# Mutational analysis of an antibody Fv against ribosomal protein eL31

The target is large ribosomal subunit protein eL31 from Candidatus Bathyarchaeota archaeon.

Target sequence: MSESNEILLSINLTRVKNVPVPDRREVAIRKIREKASKMFKGKNVIISNELNDYIHSNPRRILKGCLKIKAIVEEDEVLLKLP

Starting Fv, numbered sequentially along each chain: VH: EVQLVESGGGLVQPGGSLRLSCAASGFKVNDRRIHWVRQAPGKGLEWVASIFPYKGKTSYADSVKGRFTISADTSKNTAYLQMNSLRAEDTAVYYCARLAPGGIKVPGGTLPGFSYWGQGTLVTVSS VL: DIQMTQSPSSLSASVGDRVTITCRASQSIDDRLAWYQQKPGKAPKLLIYSASTLQSGVPSRFSGSRSGTDFTLTISSLQPEDFATYYCQQLRNGIATFGQGTKVEIK

Folding the sequences together gives this model.
């Protein structure tokens, strides 16, 4: 689906390599939420199940560079999804 | 392109039931809040209900609480308004509507308006 | 609950007149207010959102402003196609409220 004004985020997760392996997925989720909270002040950040599953299933791939995330902005929420 | 198409309107007796559909194309209904807005003949716009299907979050106007139920079926990309215990004052054209995409450039209290509306479907509640 | 009080309920004006319609919110809604135009038999059309931002494709004679909880829609030079009913609307926490509407009639 294409809509004008869909927002693509790029989040650098390379510093997560400095975190003990058991904690990396939770720290990655936290960094994503923090970035979105700063960009979309006043909105509840929702991480989609597919994005959450991607992070949990691909720990090595998410640490190799910036992660691309699609943001869907509503009046009081922002939903984060894979592109 | 984004499109919304309402269906399911018709004539119904007081106390009866009707289910309206809002078929969406050009976006995933699971990802967006869908609103129902109605307009009685010769009257103003009245918001009825909304759903954010991703979280299952619903809201209702006081005038319809307990009688109307909004829902969504993501496999059919369709929102529904189940209307029970209908009254004459529920007679209206029912529209579904969605906000324009939001943006970053106007943060804070910014609200895109309802830029997507369906054509409306008429519900008449009469003996 | 947020209530929107719109005035006037109707007005008559001549082509070329400056027309002003107001909405008052019962509590602060920041700039979260939209204005709509509706012609008979049609769905509402968005004119202005975020109190003062003009929707794409809307003529520049339309403008919106805010002072506290008072919001104003202005048509700087009324045209024959501006005969319609106008509504203000707020939306917060998934709950919307429309003003009662203002019917603009051309003399």
């Amino acid at each position: 689906m294409s809509e004008s004004n869909e927002i693509l985020l790029s989040i650098n997760l390379t510093r997560v390599k400095n975190v003990p392996v058991p904690d990396r997925r939770e720290v990655a989720i936290r960094k994503i939420r923090e970035k979105a909270s700063k960009m979309f002040k006043g909105k509840n950040v929702i991480i989609s199940n597919e994005l959450n599953d991607y992070i949990h299933s691909n720990p090595r791939r998410i640490l190799k560079g910036c992660l691309k995330i699609k943001a869907i902005v509503e009046e009081d929420e922002v939903l984060l999804k894979l592109p | 392109e984004v499109q919304l198409v309402e269906s399911g309107g018709g004539l119904v007796q007081p106390g009866g039931s009707l289910r309206l559909s809002c078929a969406a194309s050009g976006f995933k209904v699971n990802d967006r809040r869908i609103h129902w807005v109605r307009q009685a003949p010769g009257k103003g716009l009245e918001w009825v209900a909304s759903i954010f299907p991703y979280k299952g979050k619903t809201s209702y106007a006081d005038s319809v609480k307990g009688r109307f139920t909004i829902s969504a079926d993501t496999s059919k990309n369709t929102a529904y308004l189940q209307m029970n215990s209908l009254r004459a004052e529920d007679t209206a054209v029912y529209y579904c509507a969605r906000l324009a995409p939001g943006g970053i450039k106007v943060p804070g209290g910014t609200l895109p308006g309802f830029s997507y509306w369906g054509q409306g479907t008429l519900v008449t509640v009469s003996s | 609950d947020i209530q929107m009080t719109q005035s006037p309920s109707s007005l008559s004006a001549s082509v070329g007149d400056r027309v002003t319609i107001t909405c008052r919110a019962s509590q602060s809604i920041d700039d979260r207010l939209a204005w709509y135009q509706q012609k008979p038999g049609k769905a509402p059309k968005l004119l202005i959102y975020s109190a003062s931002t003009l929707q794409s494709g809307v003529p520049s004679r339309f403008s919106g402003s805010r002072s506290g909880t008072d919001f104003t829609l202005t048509i700087s030079s009324l045209q024959p196609e501006d005969f319609a009913t106008y509504y203000c609307q707020q939306l917060r926490n998934g709950i919307a409220t429309f003003g009662q509407g203002t019917k603009v009639e051309i003399k």

Every structure and binding outcome described here is a computational prediction rather than a measurement.

## 1. Light-chain Gly94

Mutating light-chain glycine 94 to proline, in CDR-L3, is predicted to be severely damaging. The glycine backbone hydrogen-bonds to target Glu75, whereas the variant cannot be placed reliably on the target. Proline lacks an amide hydrogen and restricts backbone geometry, and either property could disturb this loop.

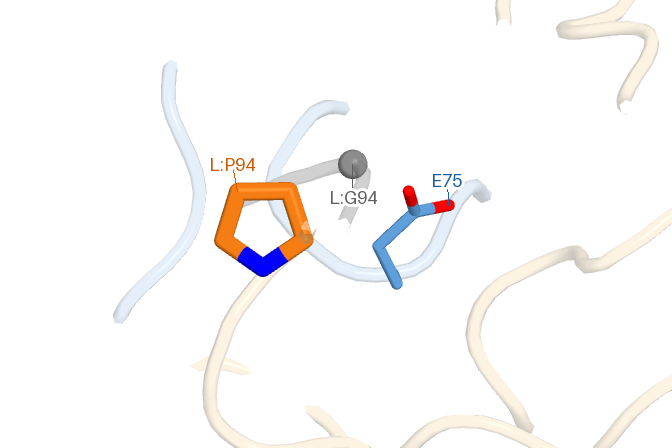
Light-chain glycine 94 to proline, overlaid on the earlier pose beside target Glu75, with the old residue gray, the new orange and the target blue. The close-ups each come from a single predicted structure, whose polar contacts are dashed; the text goes by what most predictions agree on, which may be fewer bonds.

## 2. Light-chain Arg32

Changing light-chain arginine 32 to glutamate, in CDR-L1, is predicted to be tolerated, and the starting design remains the baseline. Arginine forms a salt bridge with target Asp76 and hydrogen-bonds to the Glu75 backbone, but lies near the positive Lys43. Glutamate makes no persistent contact, and light-chain Asn93 loses its backbone bond to target Asp76. Relief of charge repulsion may offset these losses.

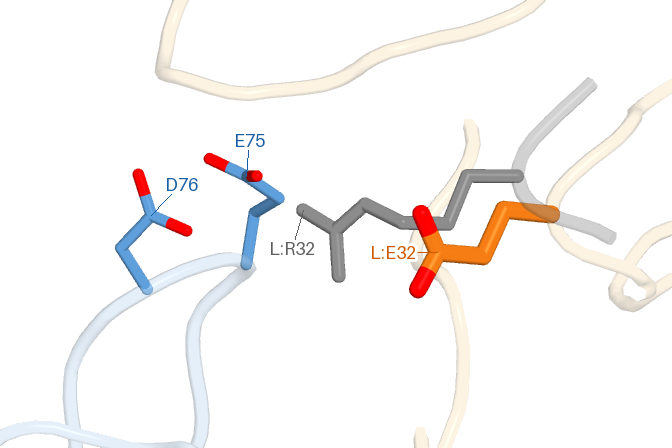
Light-chain arginine 32 to glutamate, with target Glu75 and Asp76.

## 3. Heavy-chain Arg98

The mutation of heavy-chain arginine 98 to threonine is expected to reduce affinity. Arginine, at the base of CDR-H3, pairs with Glu3 near the target's N-terminus. A short, neutral threonine cannot supply that salt bridge, which may be why the variant has no well-defined binding mode.

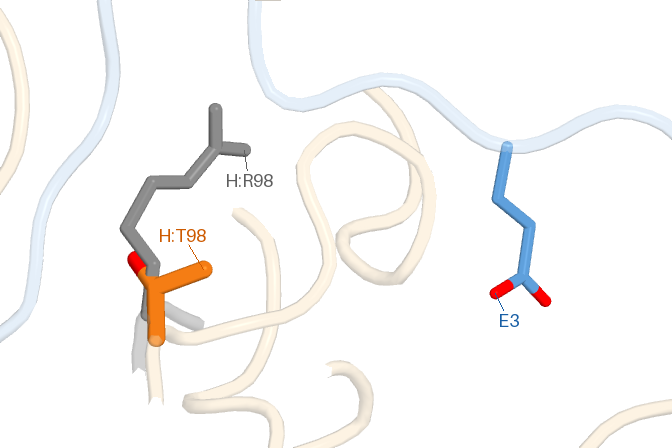
Heavy-chain arginine 98 to threonine, with target Glu3.

## 4. Heavy-chain His35

Predicted binding is essentially unchanged by heavy-chain histidine 35 to tyrosine, in CDR-H1, and the mutation is not retained. Histidine has no stable target contact, while the longer tyrosine hydrogen-bonds to target Glu75. The new bond may only repay the cost of removing water from the polar groups.

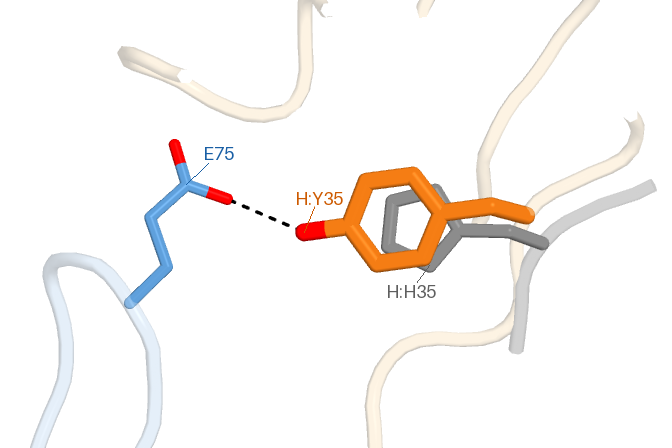
Heavy-chain histidine 35 to tyrosine, with target Glu75.

## 5. Heavy-chain Gly113

Heavy-chain glycine 113 to valine, in CDR-H3, is strongly favored by the calculation and enters the baseline. Glycine has no lasting target contact and valine only grazes target Asn5, so direct packing explains little.

The binding orientation shifts, however, and heavy-chain Arg32 now packs against target Asn5 and hydrogen-bonds to the backbones of Ser4 and Asn5. In exchange, heavy-chain Leu99 and light-chain Gly94 release target Glu75, and heavy-chain Ile104 leaves target Ile7. Valine may act indirectly, stiffening the loop in a shape that suits the target's N-terminal segment.

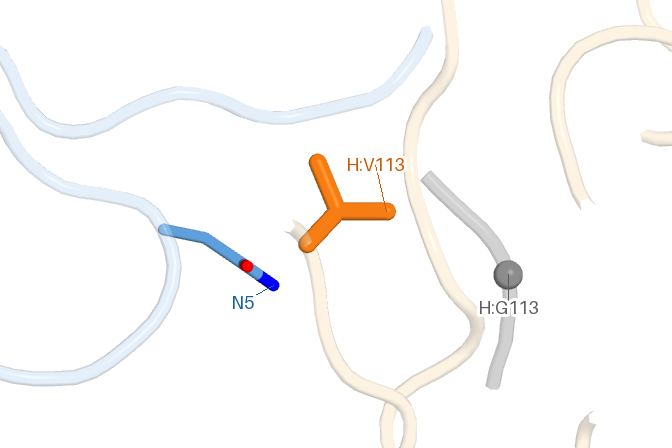
Heavy-chain glycine 113 to valine beside target Asn5, with the old binder overlaid on the new pose.

## 6. Heavy-chain Arg32

With heavy-chain arginine 32 changed to glutamine, the Fv is predicted to bind far more weakly than the new baseline. This CDR-H1 arginine hydrogen-bonds to the target backbone at Ser4, Asn5 and Val73, lies against Asn5 and Ile72, and forms a salt bridge with Glu74. Glutamine bonds only to target Asn5 and Glu6.

As the Fv repositions, heavy-chain Arg33 and Phe52 pick up target Glu74, but heavy-chain Asp31 loses its packing against target Leu79 and Lys81, and Phe52 leaves target Ile46. Arginine's reach and charge appear to tie separate target segments together.

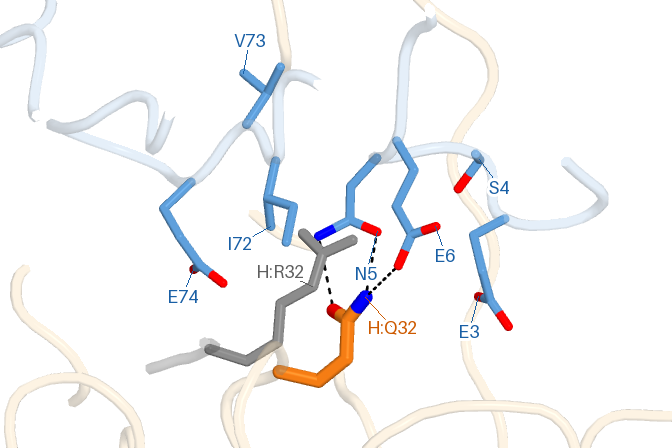
Heavy-chain arginine 32 to glutamine, with target Glu3 through Glu6 and Ile72 through Glu74.

## 7. Light-chain Leu91

The calculation is indifferent to light-chain leucine 91 to phenylalanine, in CDR-L3, so leucine stays. Both side chains rest against target Glu75, and the variant loses the packing of heavy-chain Arg32 against target Asn5. The aromatic ring seems to fit without adding anything useful.

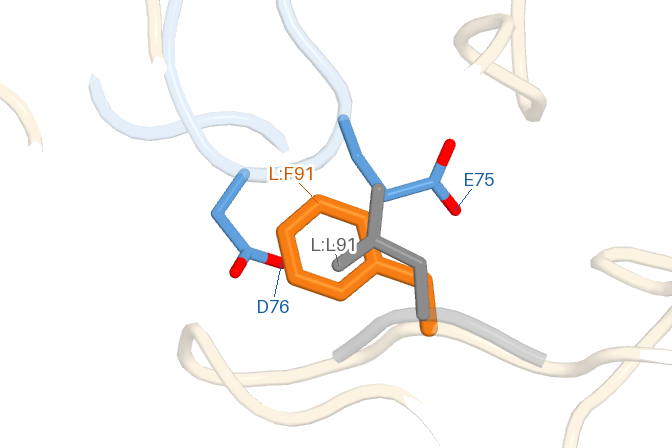
Light-chain leucine 91 to phenylalanine, with target Glu75 and Asp76.

## 8. Heavy-chain Val106

Mutating heavy-chain valine 106 to tryptophan, in CDR-H3, is predicted to weaken binding greatly. Valine makes a hydrophobic contact with Ile7 on a target strand, whereas tryptophan finds no consistent partner. The Fv moves, and heavy-chain Arg32 trades its bonds to the target's Ser4 and Asn5 backbone, along with its Asn5 packing, for a bond to the Asn5 side chain. Light-chain Asn93 gains a backbone bond to target Glu75, but the indole is probably too large for the space valine fills.

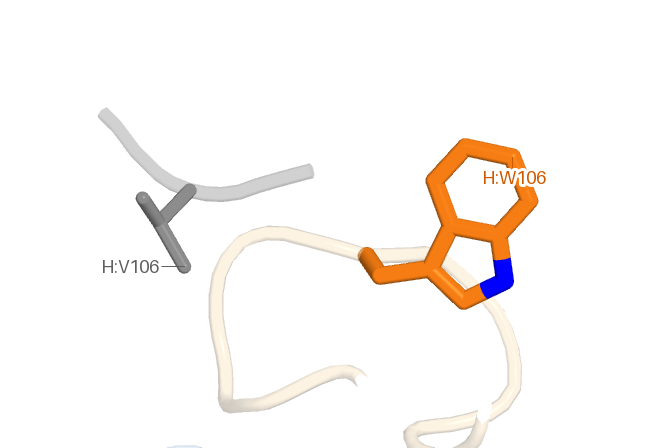
Heavy-chain valine 106 to tryptophan, with the old binder overlaid on the new pose.

## 9. Light-chain Arg92

Light-chain arginine 92 to tyrosine, in CDR-L3, is disfavored by the calculation. Arginine only brushes target Asp76, and tyrosine is similarly marginal at Glu75 and Asp76, so local contacts do not explain the result. Removing positive charge near this acidic loop may contribute, as may the loss of heavy-chain Arg32's contacts with target Asn5 and Val73.

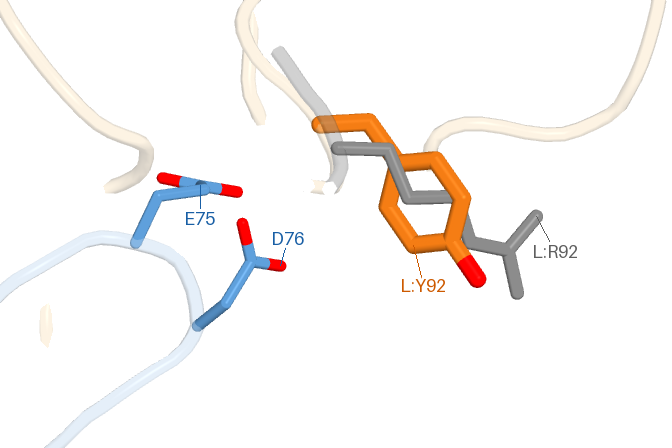
Light-chain arginine 92 to tyrosine, with target Glu75 and Asp76.

## 10. Heavy-chain Tyr54

A large reduction in affinity is expected from heavy-chain tyrosine 54 to arginine, in CDR-H2. Tyrosine sits against target Ile46, Ser48 and Leu79 and hydrogen-bonds to the Asn49 backbone. The variant yields no dependable complex, suggesting that a flexible, charged side chain cannot replace the ring on this partly hydrophobic surface.

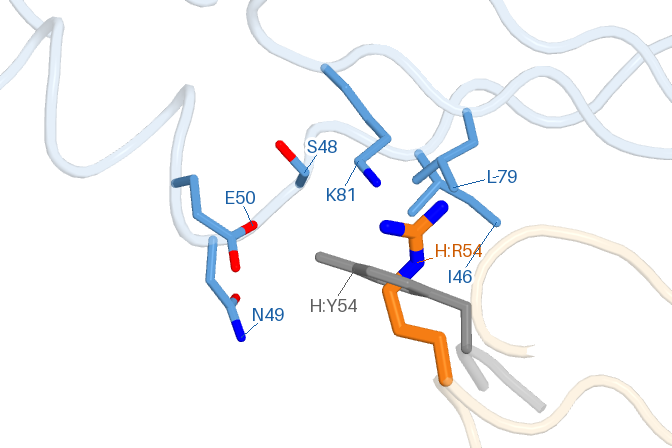
Heavy-chain tyrosine 54 to arginine, overlaid on the earlier pose, with target Ile46, Ser48, Asn49, Glu50, Leu79 and Lys81.

## 11. Heavy-chain Arg32

Changing heavy-chain arginine 32 to leucine is predicted to be highly damaging. Arginine's polar network gives way to simple packing against target Glu74. Heavy-chain Arg98 gains a salt bridge to that glutamate, but heavy-chain Pro101 and Phe114 lose target Asn5, and heavy-chain Tyr116 loses target Ser4. Together with trial 6, this suggests that neither neutral polarity nor hydrophobic bulk substitutes for the guanidinium group.

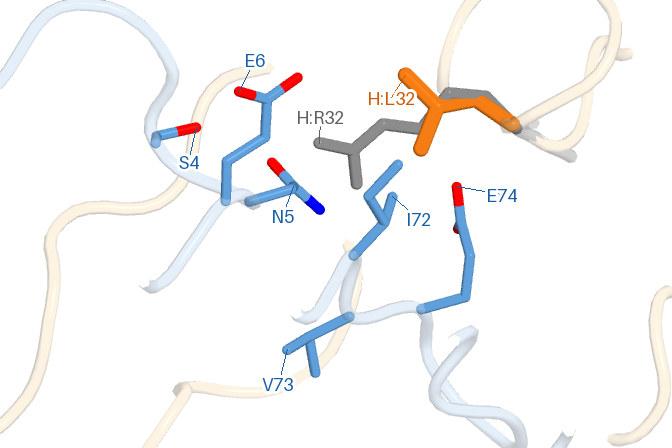
Heavy-chain arginine 32 to leucine, with target Ser4 through Glu6 and Ile72 through Glu74.

## 12. Heavy-chain Arg33

Heavy-chain arginine 33 to lysine, in CDR-H1, is predicted to strengthen binding and joins Val113 in the baseline. Lysine preserves the backbone hydrogen bond to target Glu74 and the salt bridge to Glu77, while adding a salt bridge to Glu75 and packing against Glu74 and Glu75. Its compact charged tip may fit better among these carboxylates.

Elsewhere, the backbone of heavy-chain Gly103 gains a bond to target Lys43, and heavy-chain Val106 meets target Phe40. Heavy-chain Arg32 now bonds to the side chain of target Asn5, giving up its packing there and its bonds to the Asn5 and Val73 backbone.

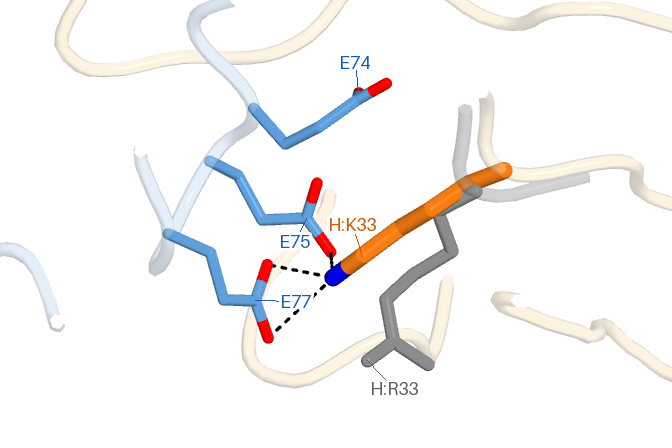
Heavy-chain arginine 33 to lysine, with target Glu74, Glu75 and Glu77.

## 13. Heavy-chain Ile104

The calculation strongly disfavors heavy-chain isoleucine 104 to proline, in CDR-H3. Isoleucine only skims target Asn5 and Val73, as proline does Ile7, yet the complex rearranges. Heavy-chain Lys33 gains a salt bridge to target Asp76, while heavy-chain Arg32, Pro101 and Gly103 lose contacts with target Ser4, Glu75 and Lys43, respectively. Proline probably distorts the loop that positions its neighbors.

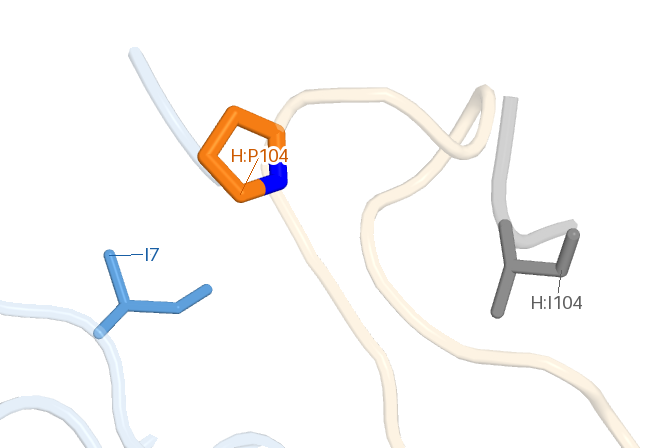
Heavy-chain isoleucine 104 to proline beside target Ile7, with the old binder overlaid on the new pose.

## 14. Light-chain Arg32

Much weaker binding is predicted for light-chain arginine 32 to tryptophan. The salt bridge to target Asp76 and the bond to the Glu75 backbone disappear without replacement, and heavy-chain Gly103 loses its bond to target Lys43. Because glutamate sheds the same direct contacts harmlessly in trial 2, the penalty may reflect aromatic bulk, the changed baseline, or both.

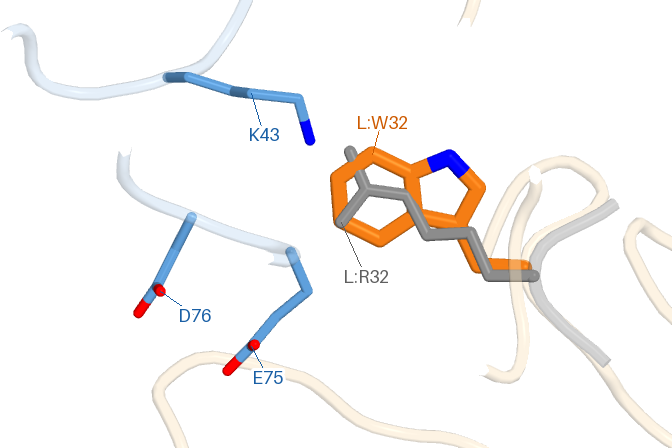
Light-chain arginine 32 to tryptophan, with target Lys43, Glu75 and Asp76.

## 15. Light-chain Arg32

Mutating light-chain arginine 32 to tyrosine is expected to reduce affinity, though less than tryptophan does. Tyrosine likewise fails to hold target Glu75 and Asp76. Heavy-chain Arg32 gains a salt bridge to target Glu74, but heavy-chain Pro101 and Leu111 leave target Asn5, and heavy-chain Gly103 again releases target Lys43. This recurring loss suggests that a ring here unsettles CDR-H3.

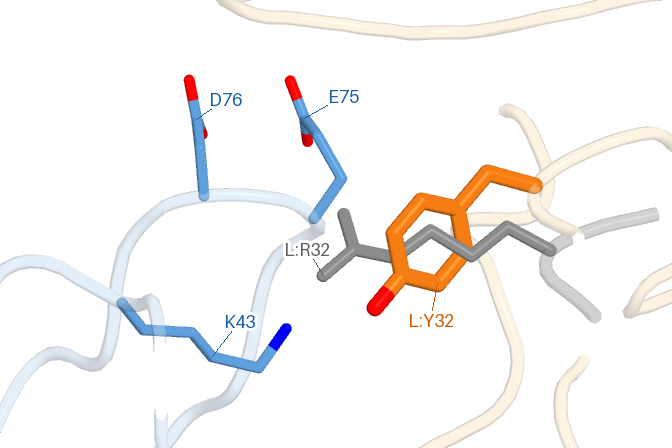
Light-chain arginine 32 to tyrosine, with target Lys43, Glu75 and Asp76.

## 16. Heavy-chain Phe114

Heavy-chain phenylalanine 114 to histidine, in CDR-H3, is predicted to be tolerated without benefit, leaving the baseline unchanged. Either residue packs against target Ser4 and hydrogen-bonds to it through its own backbone, although with histidine heavy-chain Leu111 loses target Asn5. The identity of the ring appears to matter little for these interactions with Ser4.

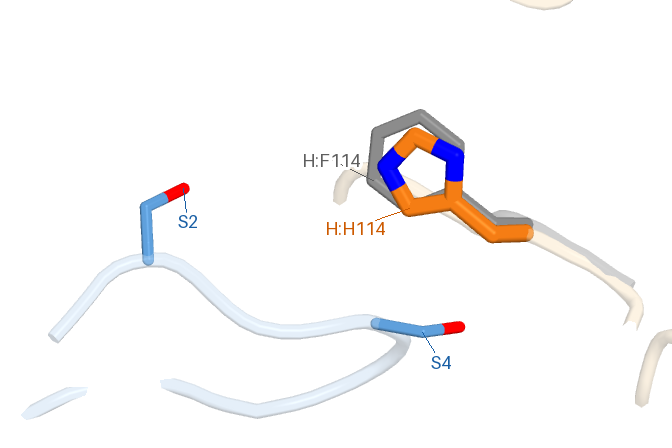
Heavy-chain phenylalanine 114 to histidine, with target Ser2 and Ser4.

## The resulting design and the target's preferences

The best design carries heavy-chain glycine 113 to valine and heavy-chain arginine 33 to lysine. Its interface is modelled with confidence, and it is predicted to bind far more tightly than the starting Fv.

Final sequence: VH: EVQLVESGGGLVQPGGSLRLSCAASGFKVNDRKIHWVRQAPGKGLEWVASIFPYKGKTSYADSVKGRFTISADTSKNTAYLQMNSLRAEDTAVYYCARLAPGGIKVPGGTLPVFSYWGQGTLVTVSS VL: DIQMTQSPSSLSASVGDRVTITCRASQSIDDRLAWYQQKPGKAPKLLIYSASTLQSGVPSRFSGSRSGTDFTLTISSLQPEDFATYYCQQLRNGIATFGQGTKVEIK

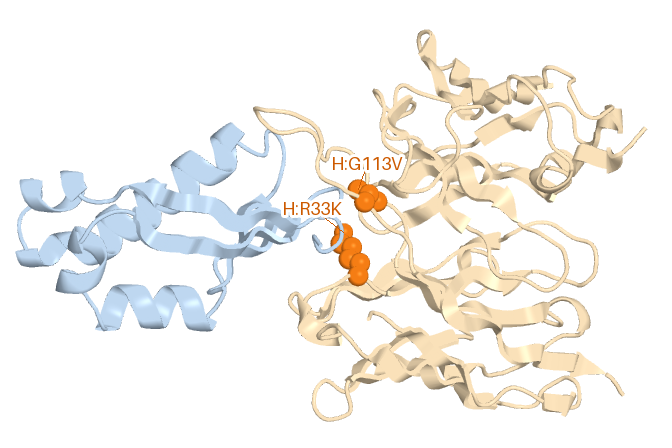
The final complex, with the target pale blue, the binder pale orange and the mutated heavy-chain Lys33 and Val113 side chains as orange spheres.

The predictions favor positive side chains facing the target's acidic regions. Heavy-chain Lys33 engages target Glu74, Glu75 and Glu77, heavy-chain Arg98 pairs with target Glu3, and heavy-chain Arg32 links target Ser4, Asn5 and Glu6 with Ile72. Near target Asp76, arginine is preferred to the aromatic residues tried at light-chain positions 32 and 92, although glutamate at 32 is tolerated in the starting design.

On the less polar surfaces, the models favor the aromatic heavy-chain Tyr54 against target Ile46 and Leu79, and the compact heavy-chain Val106 near target Phe40. Loop shape also appears important, since valine is preferred to glycine at heavy-chain position 113 despite scant contact. Heavy-chain positions 35 and 114 and light-chain position 91 accept the alternatives tried without gain.

The calculations argue against proline at light-chain position 94 or heavy-chain position 104. Within the heavy chain, they also disfavor tryptophan at 106, arginine at 54, and shorter, neutral replacements for Arg32 and Arg98.